Edits to a minibinder against a DUF6362 domain-containing protein

The target was a DUF6362 domain-containing protein from Thalassovita.

Target sequence: MTDWTRARVADRLDLAAEVMRALPPVRPQGYISTWPAYLHSFADQVGQEAKLKRPLPSPRMITEADEAMLWLRWVDKDIGQILWARANRKPWKGICWEQGISRATANRRHEYGLAVIVWRLNGMVPPKKRSMEYVIERTR

Starting binder sequence: GEEKEKAIEKAIIEIIQIIIKYGDKIIELIKNPEVKGEDLLFLIKLLIDFMLDEIEDVIDRLKRQ

Predicted complex (target, then binder):
């Protein structure tokens, strides 16, 4: 029995950000790219050097990261940018600066984005006429 | 100088790698049957924004050197 919480969604987004930065341009599973061979070969050399210095993400981690990325379709673009930025450990100051919002507003939108994802993972759609607080309070 | 030129070349390689990585993700997204219409356009735009954020990070690190 799996029970989604805002914290669990945040943890999965954190993992997704780590996986995305660790991925090479060509996945070990033989993913086929339409990019020109020259660019592929050049990028592969750089990526292979990085892989030798860091562990390659497991296939399960890659699958989970891909799934978490798809969750971002459920939130507004500005909120998705906040969620991803925080998953990448971007300081709140930078996020607030880029979006022109207060720290309080950024925190509220972050919590709301997590809550929207929890609703959708539970098979529900957050009501558009209800406040952000209403949506957040109905999640754990 | 020579050290600066090496740093710029490394940054260019990193940027190319980022572009290829996100291009491949966009292609995966286009092939995903669960994502259609306006959702697809939204996620493509979001991935492009993420790609640009990563590229900006590379440029920012270069400026600090």
């Amino acid at each position: 029995m799996t029970d989604w919480t805002r914290a669990r969604v945040a943890d999965r987004l954190d993992l997704a950000a780590e996986v995305m930065r660790a991925l090479p341009p060509v996945r070990p599973q033989g993913y086929i790219s339409t990019w020109p061979a020259y660019l592929h070969s050049f990028a592969d050399q750089v990526g292979q050097e990085a892989k030798l210095k860091r562990p390659l993400p497991s296939p399960r981690m890659i699958t989970e990261a891909d799934e978490a990325m798809l969750w971002l379709r459920w939130v507004d673009k500005d909120i998705g940018q906040i969620l991803w930025a925080r998953a990448n450990r971007k300081p709140w100051k930078g996020i607030c600066w880029e979006q022109g919002i207060s720290r309080a507003t950024a925190n509220r939108r972050h919590e709301y984005g997590l809550a929207v994802i929890v609703w959708r993972l539970n098979g529900m759609v957050p009501p558009k006429k209800r406040s952000m607080e209403y949506v957040i309070e109905r999640t754990r | 100088g020579e050290e600066k030129e090496k740093a710029i070349e490394k940054a260019i390689i990193e940027i190319i790698q980022i572009i290829i990585k996100y291009g491949d993700k966009i292609i995966e997204l286009i092939k995903n049957p669960e994502v259609k219409g306006e959702d697809l356009l939204f996620l493509i735009k979001l991935l492009i924004d993420f790609m640009l954020d990563e590229i900006e990070d590379v440029i920012d690190r270069l400026k600090r050197q």

All structures and binding outcomes were predicted from models of the complex, not measured.

The first variant combined the binder edits K25H, L46E and L47F. K25 had packed against target M20 and formed a salt bridge with target D66, while L46 contacted target L72 and L47 grazed target M69. The combination was predicted to diminish binding greatly relative to the starting design, which remained the running best. No reliable pose emerged. A lost salt bridge and a charge at a hydrophobic site were both plausible causes.

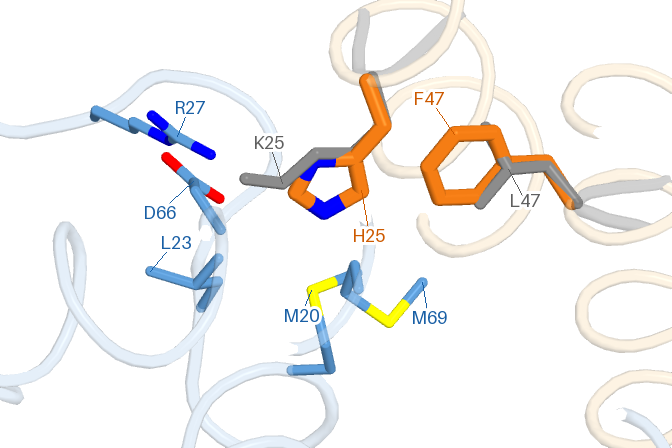
K25H and L47F on the earlier design's pose near target M20, D66 and M69, with old side chains gray, new ones orange and target residues blue. These views use one predicted model apiece and draw its polar contacts as dashes; the discussion ignores those that don't recur across predictions.

Y22I, L43Q and L46Y replaced binder residues resting on target M20, on L70 and R73, and on L72, respectively. Predicted binding fell sharply, and the edits were dropped. The complex could not be modeled with confidence, so no single edit could be blamed.

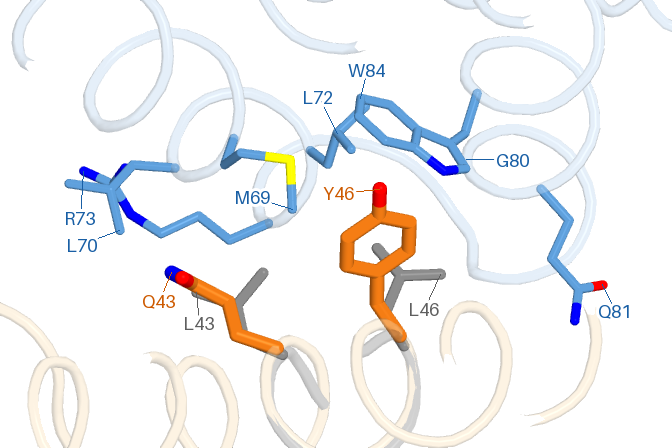
L46Y and L43Q on the earlier design's pose, with target L70, L72, R73 and W84.

K25L was paired with D49E. Binder K25 had bridged to target D66, and binder D49 had a salt bridge with target K77 and a hydrogen bond to Q81. This pair was predicted to diminish binding and was discarded. Its placement was uncertain, but leucine could not have kept the charge pairing with D66.

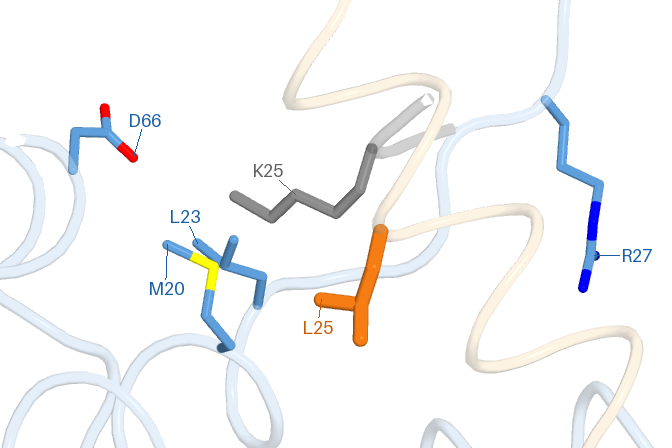
K25L with target M20, L23, R27 and D66.

F42Y added a hydroxyl to a ring in the binder's second helix that lay against target R73 and K77. The edit was predicted to boost binding, and the variant became the running best. Y42 packed on target L72 and K77 and hydrogen-bonded to the L72 backbone, while binder L46 gained contact with target W84. The ring may have seated this helix more snugly.

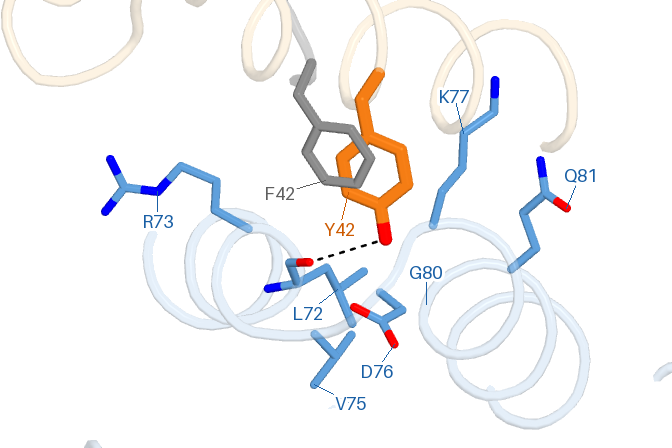
F42Y with target L72, R73 and K77.

Y42I removed that ring, and D53Q altered a binder residue hydrogen-bonded to target N88. Together they were predicted to diminish binding markedly, so the running best stood. The binder shifted, leaving I42 on target R73 and Q53 only brushing the surface. Isoleucine probably could not replace the ring's broad contact, although either edit could have contributed.

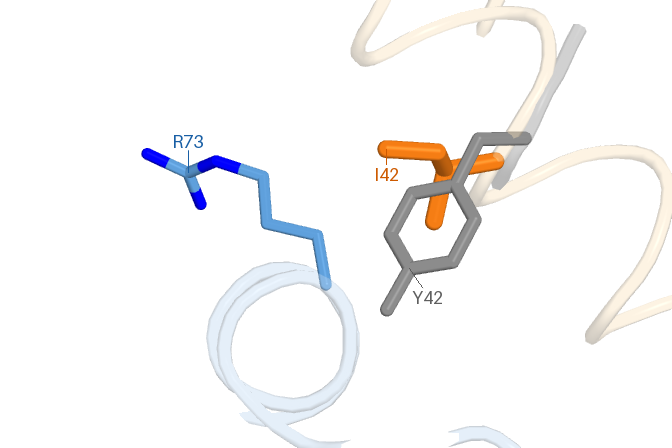
Y42I beside target R73, with the old binder laid onto the new pose.

L29I changed a residue in the binder's first helix that had only skimmed target L70. Predicted binding diminished, and leucine was retained. I29 did pack on L70, but binder Y42 lost its packing on target L72. The local gain may have been paid for by a poorer fit nearby.

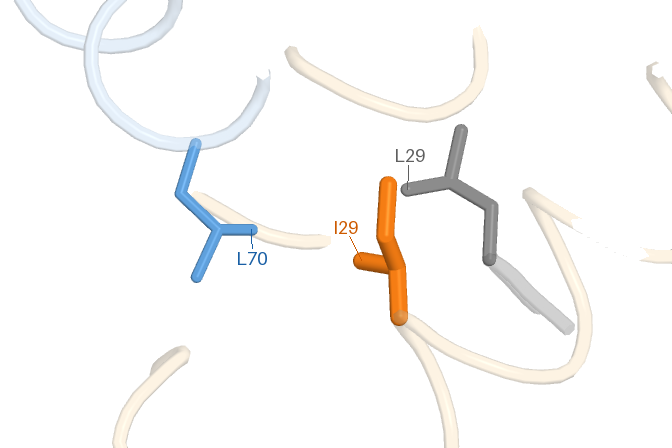
L29I beside target L70.

D57N neutralized a binder aspartate that had formed a salt bridge with target R21. It was predicted to diminish binding and was not kept. N57 made no lasting target contact, suggesting that the negative charge mattered, since the two side chains are similar in shape.

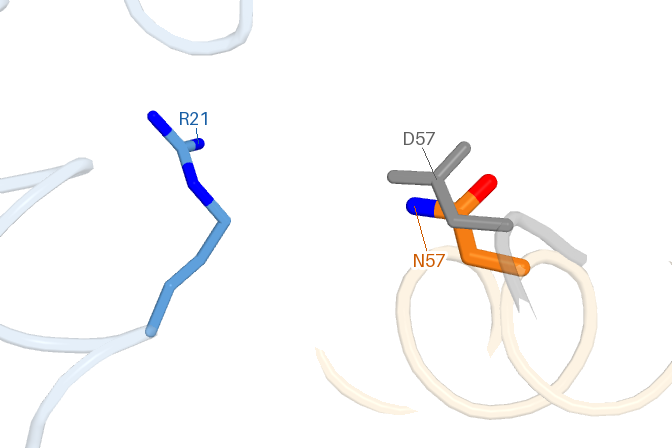
D57N beside target R21.

E54D shortened a binder side chain that had also rested against target R21. The model predicted diminished binding, leaving the running best unchanged. D54 kept the charge but no longer held a target contact, so reach appeared to matter here.

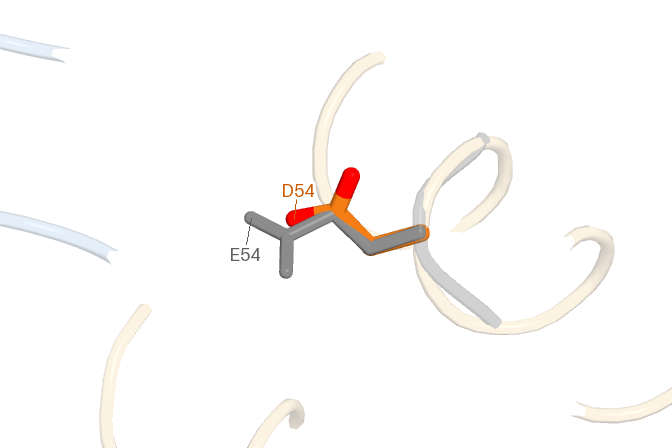
E54D with the old binder laid onto the new pose, and no target residue near enough to draw.

I13R, K21E and L47A were tested together. Binder I13 had packed on target V46 and binder L47 on target M69, while binder K21 hydrogen-bonded to the target's M20 backbone and lay against L23. A steep drop in binding was predicted, and none of the edits was kept. No dependable pose was found. Glutamate cannot donate lysine's hydrogen bond, and the other edits likely weakened hydrophobic packing.

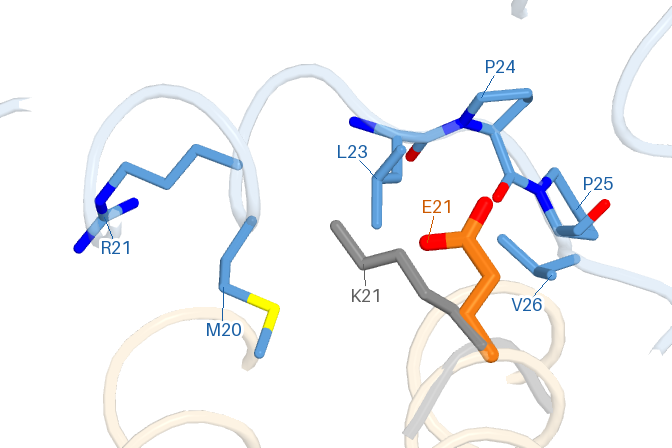
K21E on the earlier design's pose, with target M20, R21 and L23.

F50I placed a smaller, branched side chain where the binder's phenylalanine had contacted target A17, M20, R21, W84 and N88. This was predicted to boost binding and gave a new running best. I50 kept all of those neighbors except M20, and the binder's first helix gained packing on target P28, W35 and F42. Less bulk may have let the whole binder settle more closely.

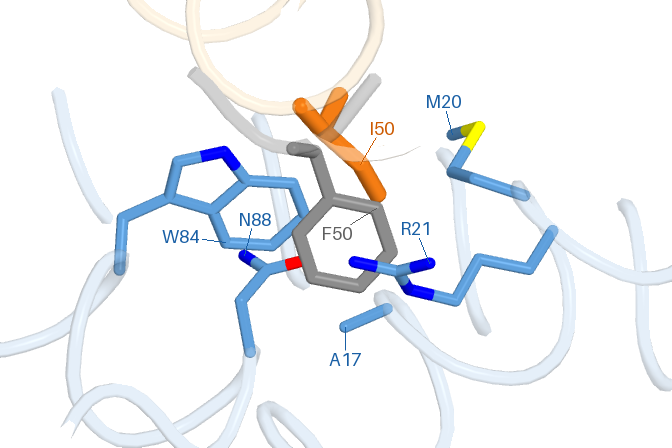
F50I with target A17, M20, R21, W84 and N88.

L43P and L46I altered the binder's second helix, where L43 had touched target R73 and L46 had packed among target L72, Q81 and W84. The variant was predicted to diminish binding substantially and was set aside. Its pose was unresolved. Proline, which lacks a backbone NH, may have disrupted the helix, but its effect was not separated from that of L46I.

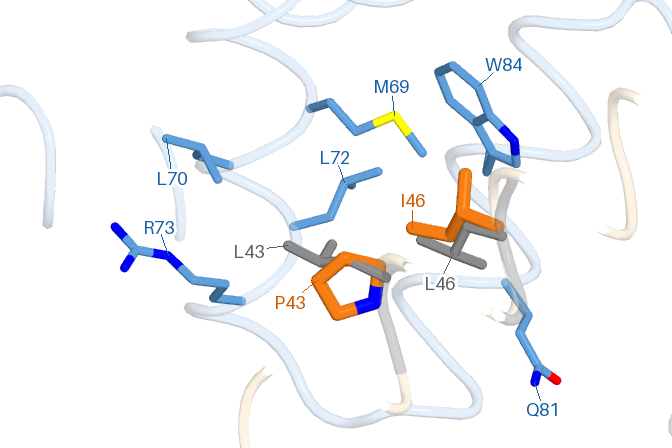
L46I and L43P on the earlier design's pose, with target L72, R73, Q81 and W84.

The next variant carried D24N, Y42F and K45S. Binder D24 and K45 had only grazed target V26 and Q81, respectively, whereas Y42 packed on target L72 and K77 and hydrogen-bonded to the L72 backbone. The set was predicted to boost binding, and all three edits entered the running best. F42 packed on target L72, K77 and G80, N24 remained marginal, and S45 had no stable contact. The hydroxyl seemed dispensable in this setting, but the contacts did not explain the gain.

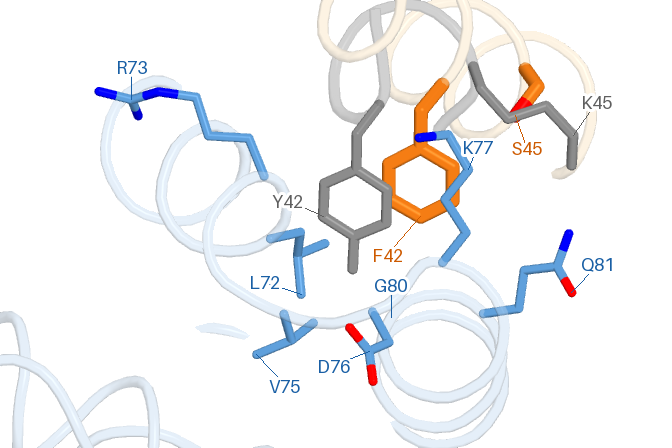
Y42F and K45S with target L72, K77, G80 and Q81.

F42D exchanged the binder ring lying on target L72, K77 and G80 for a small acid. Predicted binding diminished severely, and phenylalanine stayed. The binder moved, and D42 found no steady partner despite the nearby target lysine. This single edit suggested that the site needed broad nonpolar packing more than a complementary charge.

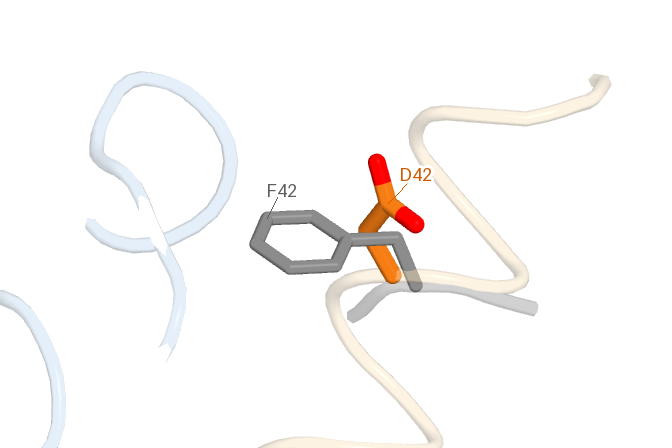
F42D with the old binder laid onto the new pose, and no target residue within drawing range.

K21R and L46Y enlarged two binder residues. K21 had hydrogen-bonded to the target backbone at M20, R21 and L23, and L46 had packed between target L72 and W84. The pair was predicted to diminish binding greatly and was rejected. In a shifted pose, binder R21 kept only the M20 hydrogen bond, and Y46 left W84 for target K77, G80 and Q81. Either larger side chain may have fitted its site poorly.

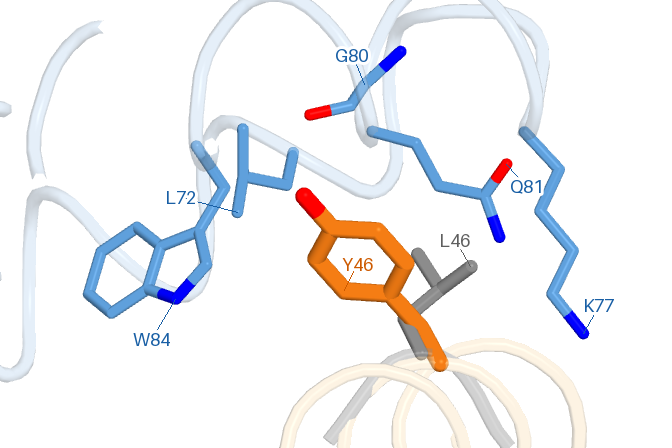
L46Y with target L72, K77, G80, Q81 and W84, the old binder laid onto the new pose.

I13Q, L46F and I50L came next. Binder I13 had lightly touched target V46, while L46 and I50 both packed on target W84. A large loss of binding was predicted, so the running best was retained. Without a trustworthy pose, crowding around W84 remained only a possible explanation.

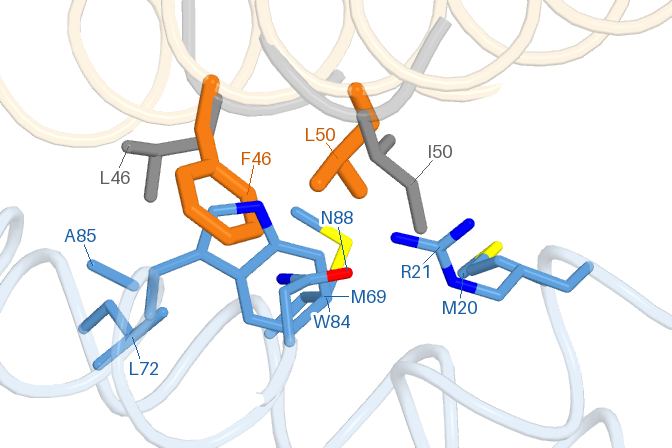
L46F and I50L on the earlier design's pose, with target R21, L72, W84 and N88.

E34D shortened a binder loop residue that skimmed target R73, and L46S replaced the leucine between target L72 and W84. These edits were predicted to diminish binding and were not carried forward. D34 gained a backbone hydrogen bond to R73, and S46 kept its contacts with W84 but lost L72. Serine was probably too small to span the site, although it was not tested alone.

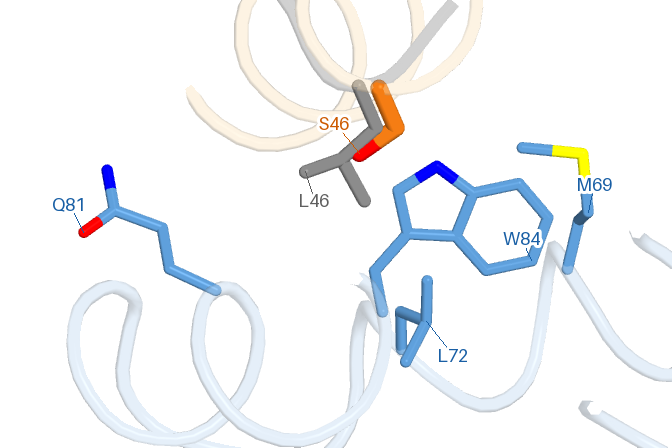
L46S with target L72, Q81 and W84.

Q17M and L43I changed one residue in each binder helix. Q17 had packed on target P25 and V46, and L43 on target L70. This variant was predicted to boost binding and became the running best. M17 kept the old contacts, added target V26, R27 and A43, and formed a backbone-to-backbone hydrogen bond with V26, while I43 packed on target M69. A flexible nonpolar chain plausibly suited the space between the target's loop and helix, but neither edit could be credited alone.

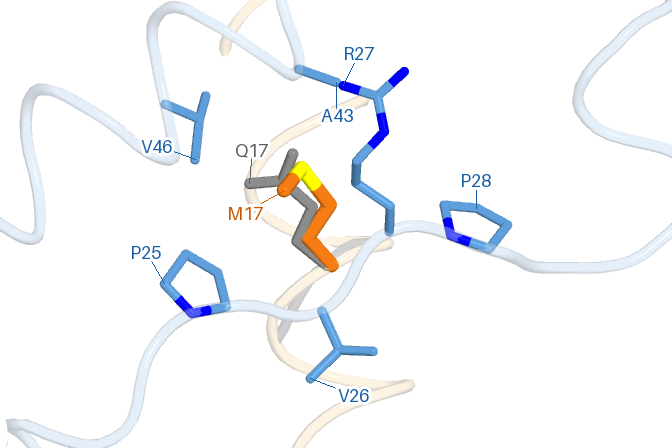
Q17M with target P25, V26, R27, A43 and V46, the old binder laid onto the new pose.

K21S, Y22W and F42L were then combined. Binder K21 had engaged the target from M20 into the following loop, Y22 had packed and hydrogen-bonded at target M20, and F42 had covered target L72, K77, G80 and Q81. Binding was predicted to diminish sharply, and the edits were abandoned. The pose changed, with W22 reaching target M69 and W84 but S21 and L42 hardly touching the target. The added packing apparently could not offset those losses.

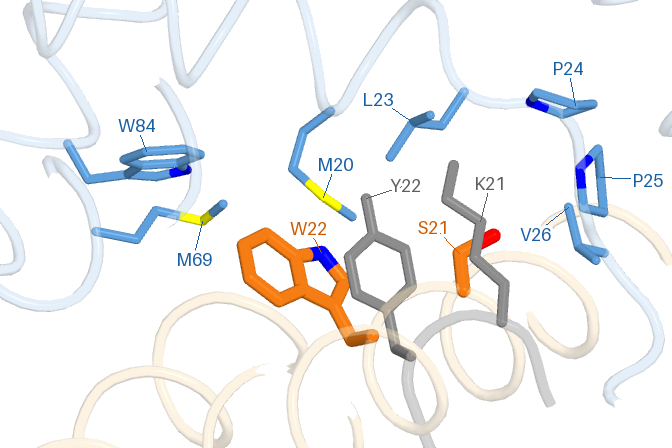
K21S and Y22W with target M20, P25, M69 and W84.

K21F replaced the binder lysine that hydrogen-bonded to the target backbone at M20, R21 and L23. On its own, it was predicted to diminish binding greatly, so lysine was kept. F21 packed on target L23 and P24 without those hydrogen bonds, and binder M17 lost its backbone bond to target V26. The lysine's amino group likely helped to hold this loop against the binder.

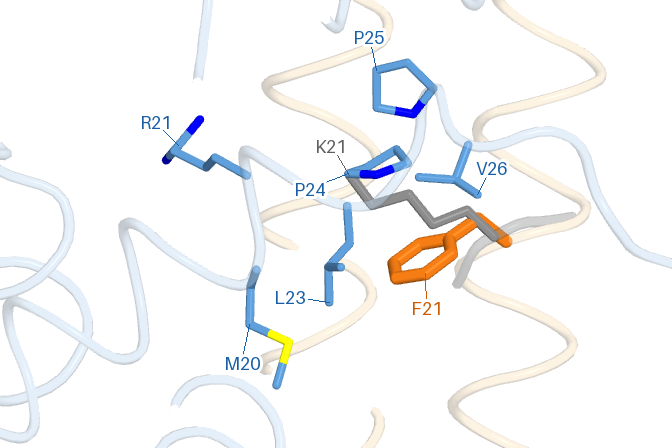
K21F with target M20, R21, L23 and P24.

The best design overall carried Q17M, D24N, L43I, K45S and F50I, with position 42 back at phenylalanine. It was predicted to bind far better than the starting design, with a confidently modeled interface.

Final binder sequence: GEEKEKAIEKAIIEIIMIIIKYGNKIIELIKNPEVKGEDLLFIISLLIDIMLDEIEDVIDRLKRQ

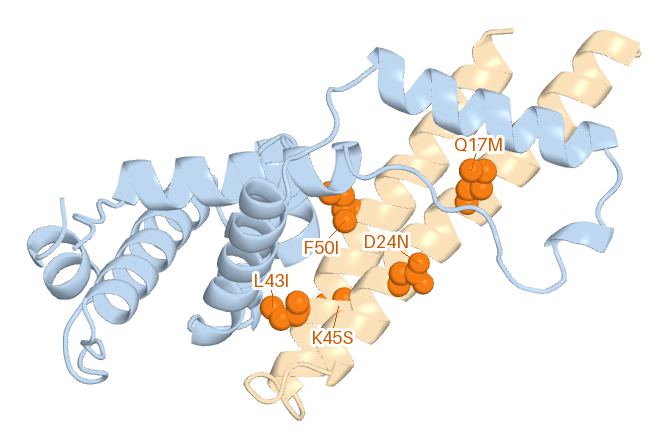
The final complex, with the target pale blue, the binder pale orange and side chains differing from the start as orange spheres.

For this target, the predictions favored a hydrophobic face on the binder's second helix: an aromatic ring at 42 against target L72 and K77, leucine at 46 between target L72 and W84, and isoleucine rather than phenylalanine at 50 beside target A17 and W84. Further along, they favored a full-length glutamate at 54 and a negative charge at 57, both facing target R21. On the first helix, they favored lysine at 21 to hydrogen-bond to the target backbone. Binder M17 against the target loop, I43 on target M69 and K25 paired with target D66 also belonged to the preferred interface, though these were only tested in combination.

The predictions argued against losing the ring at binder position 42, replacing K21, shortening E54, neutralizing D57 or putting isoleucine at 29. Proline at 43 and every replacement of L46 also accompanied weaker predicted binding, although always alongside other edits.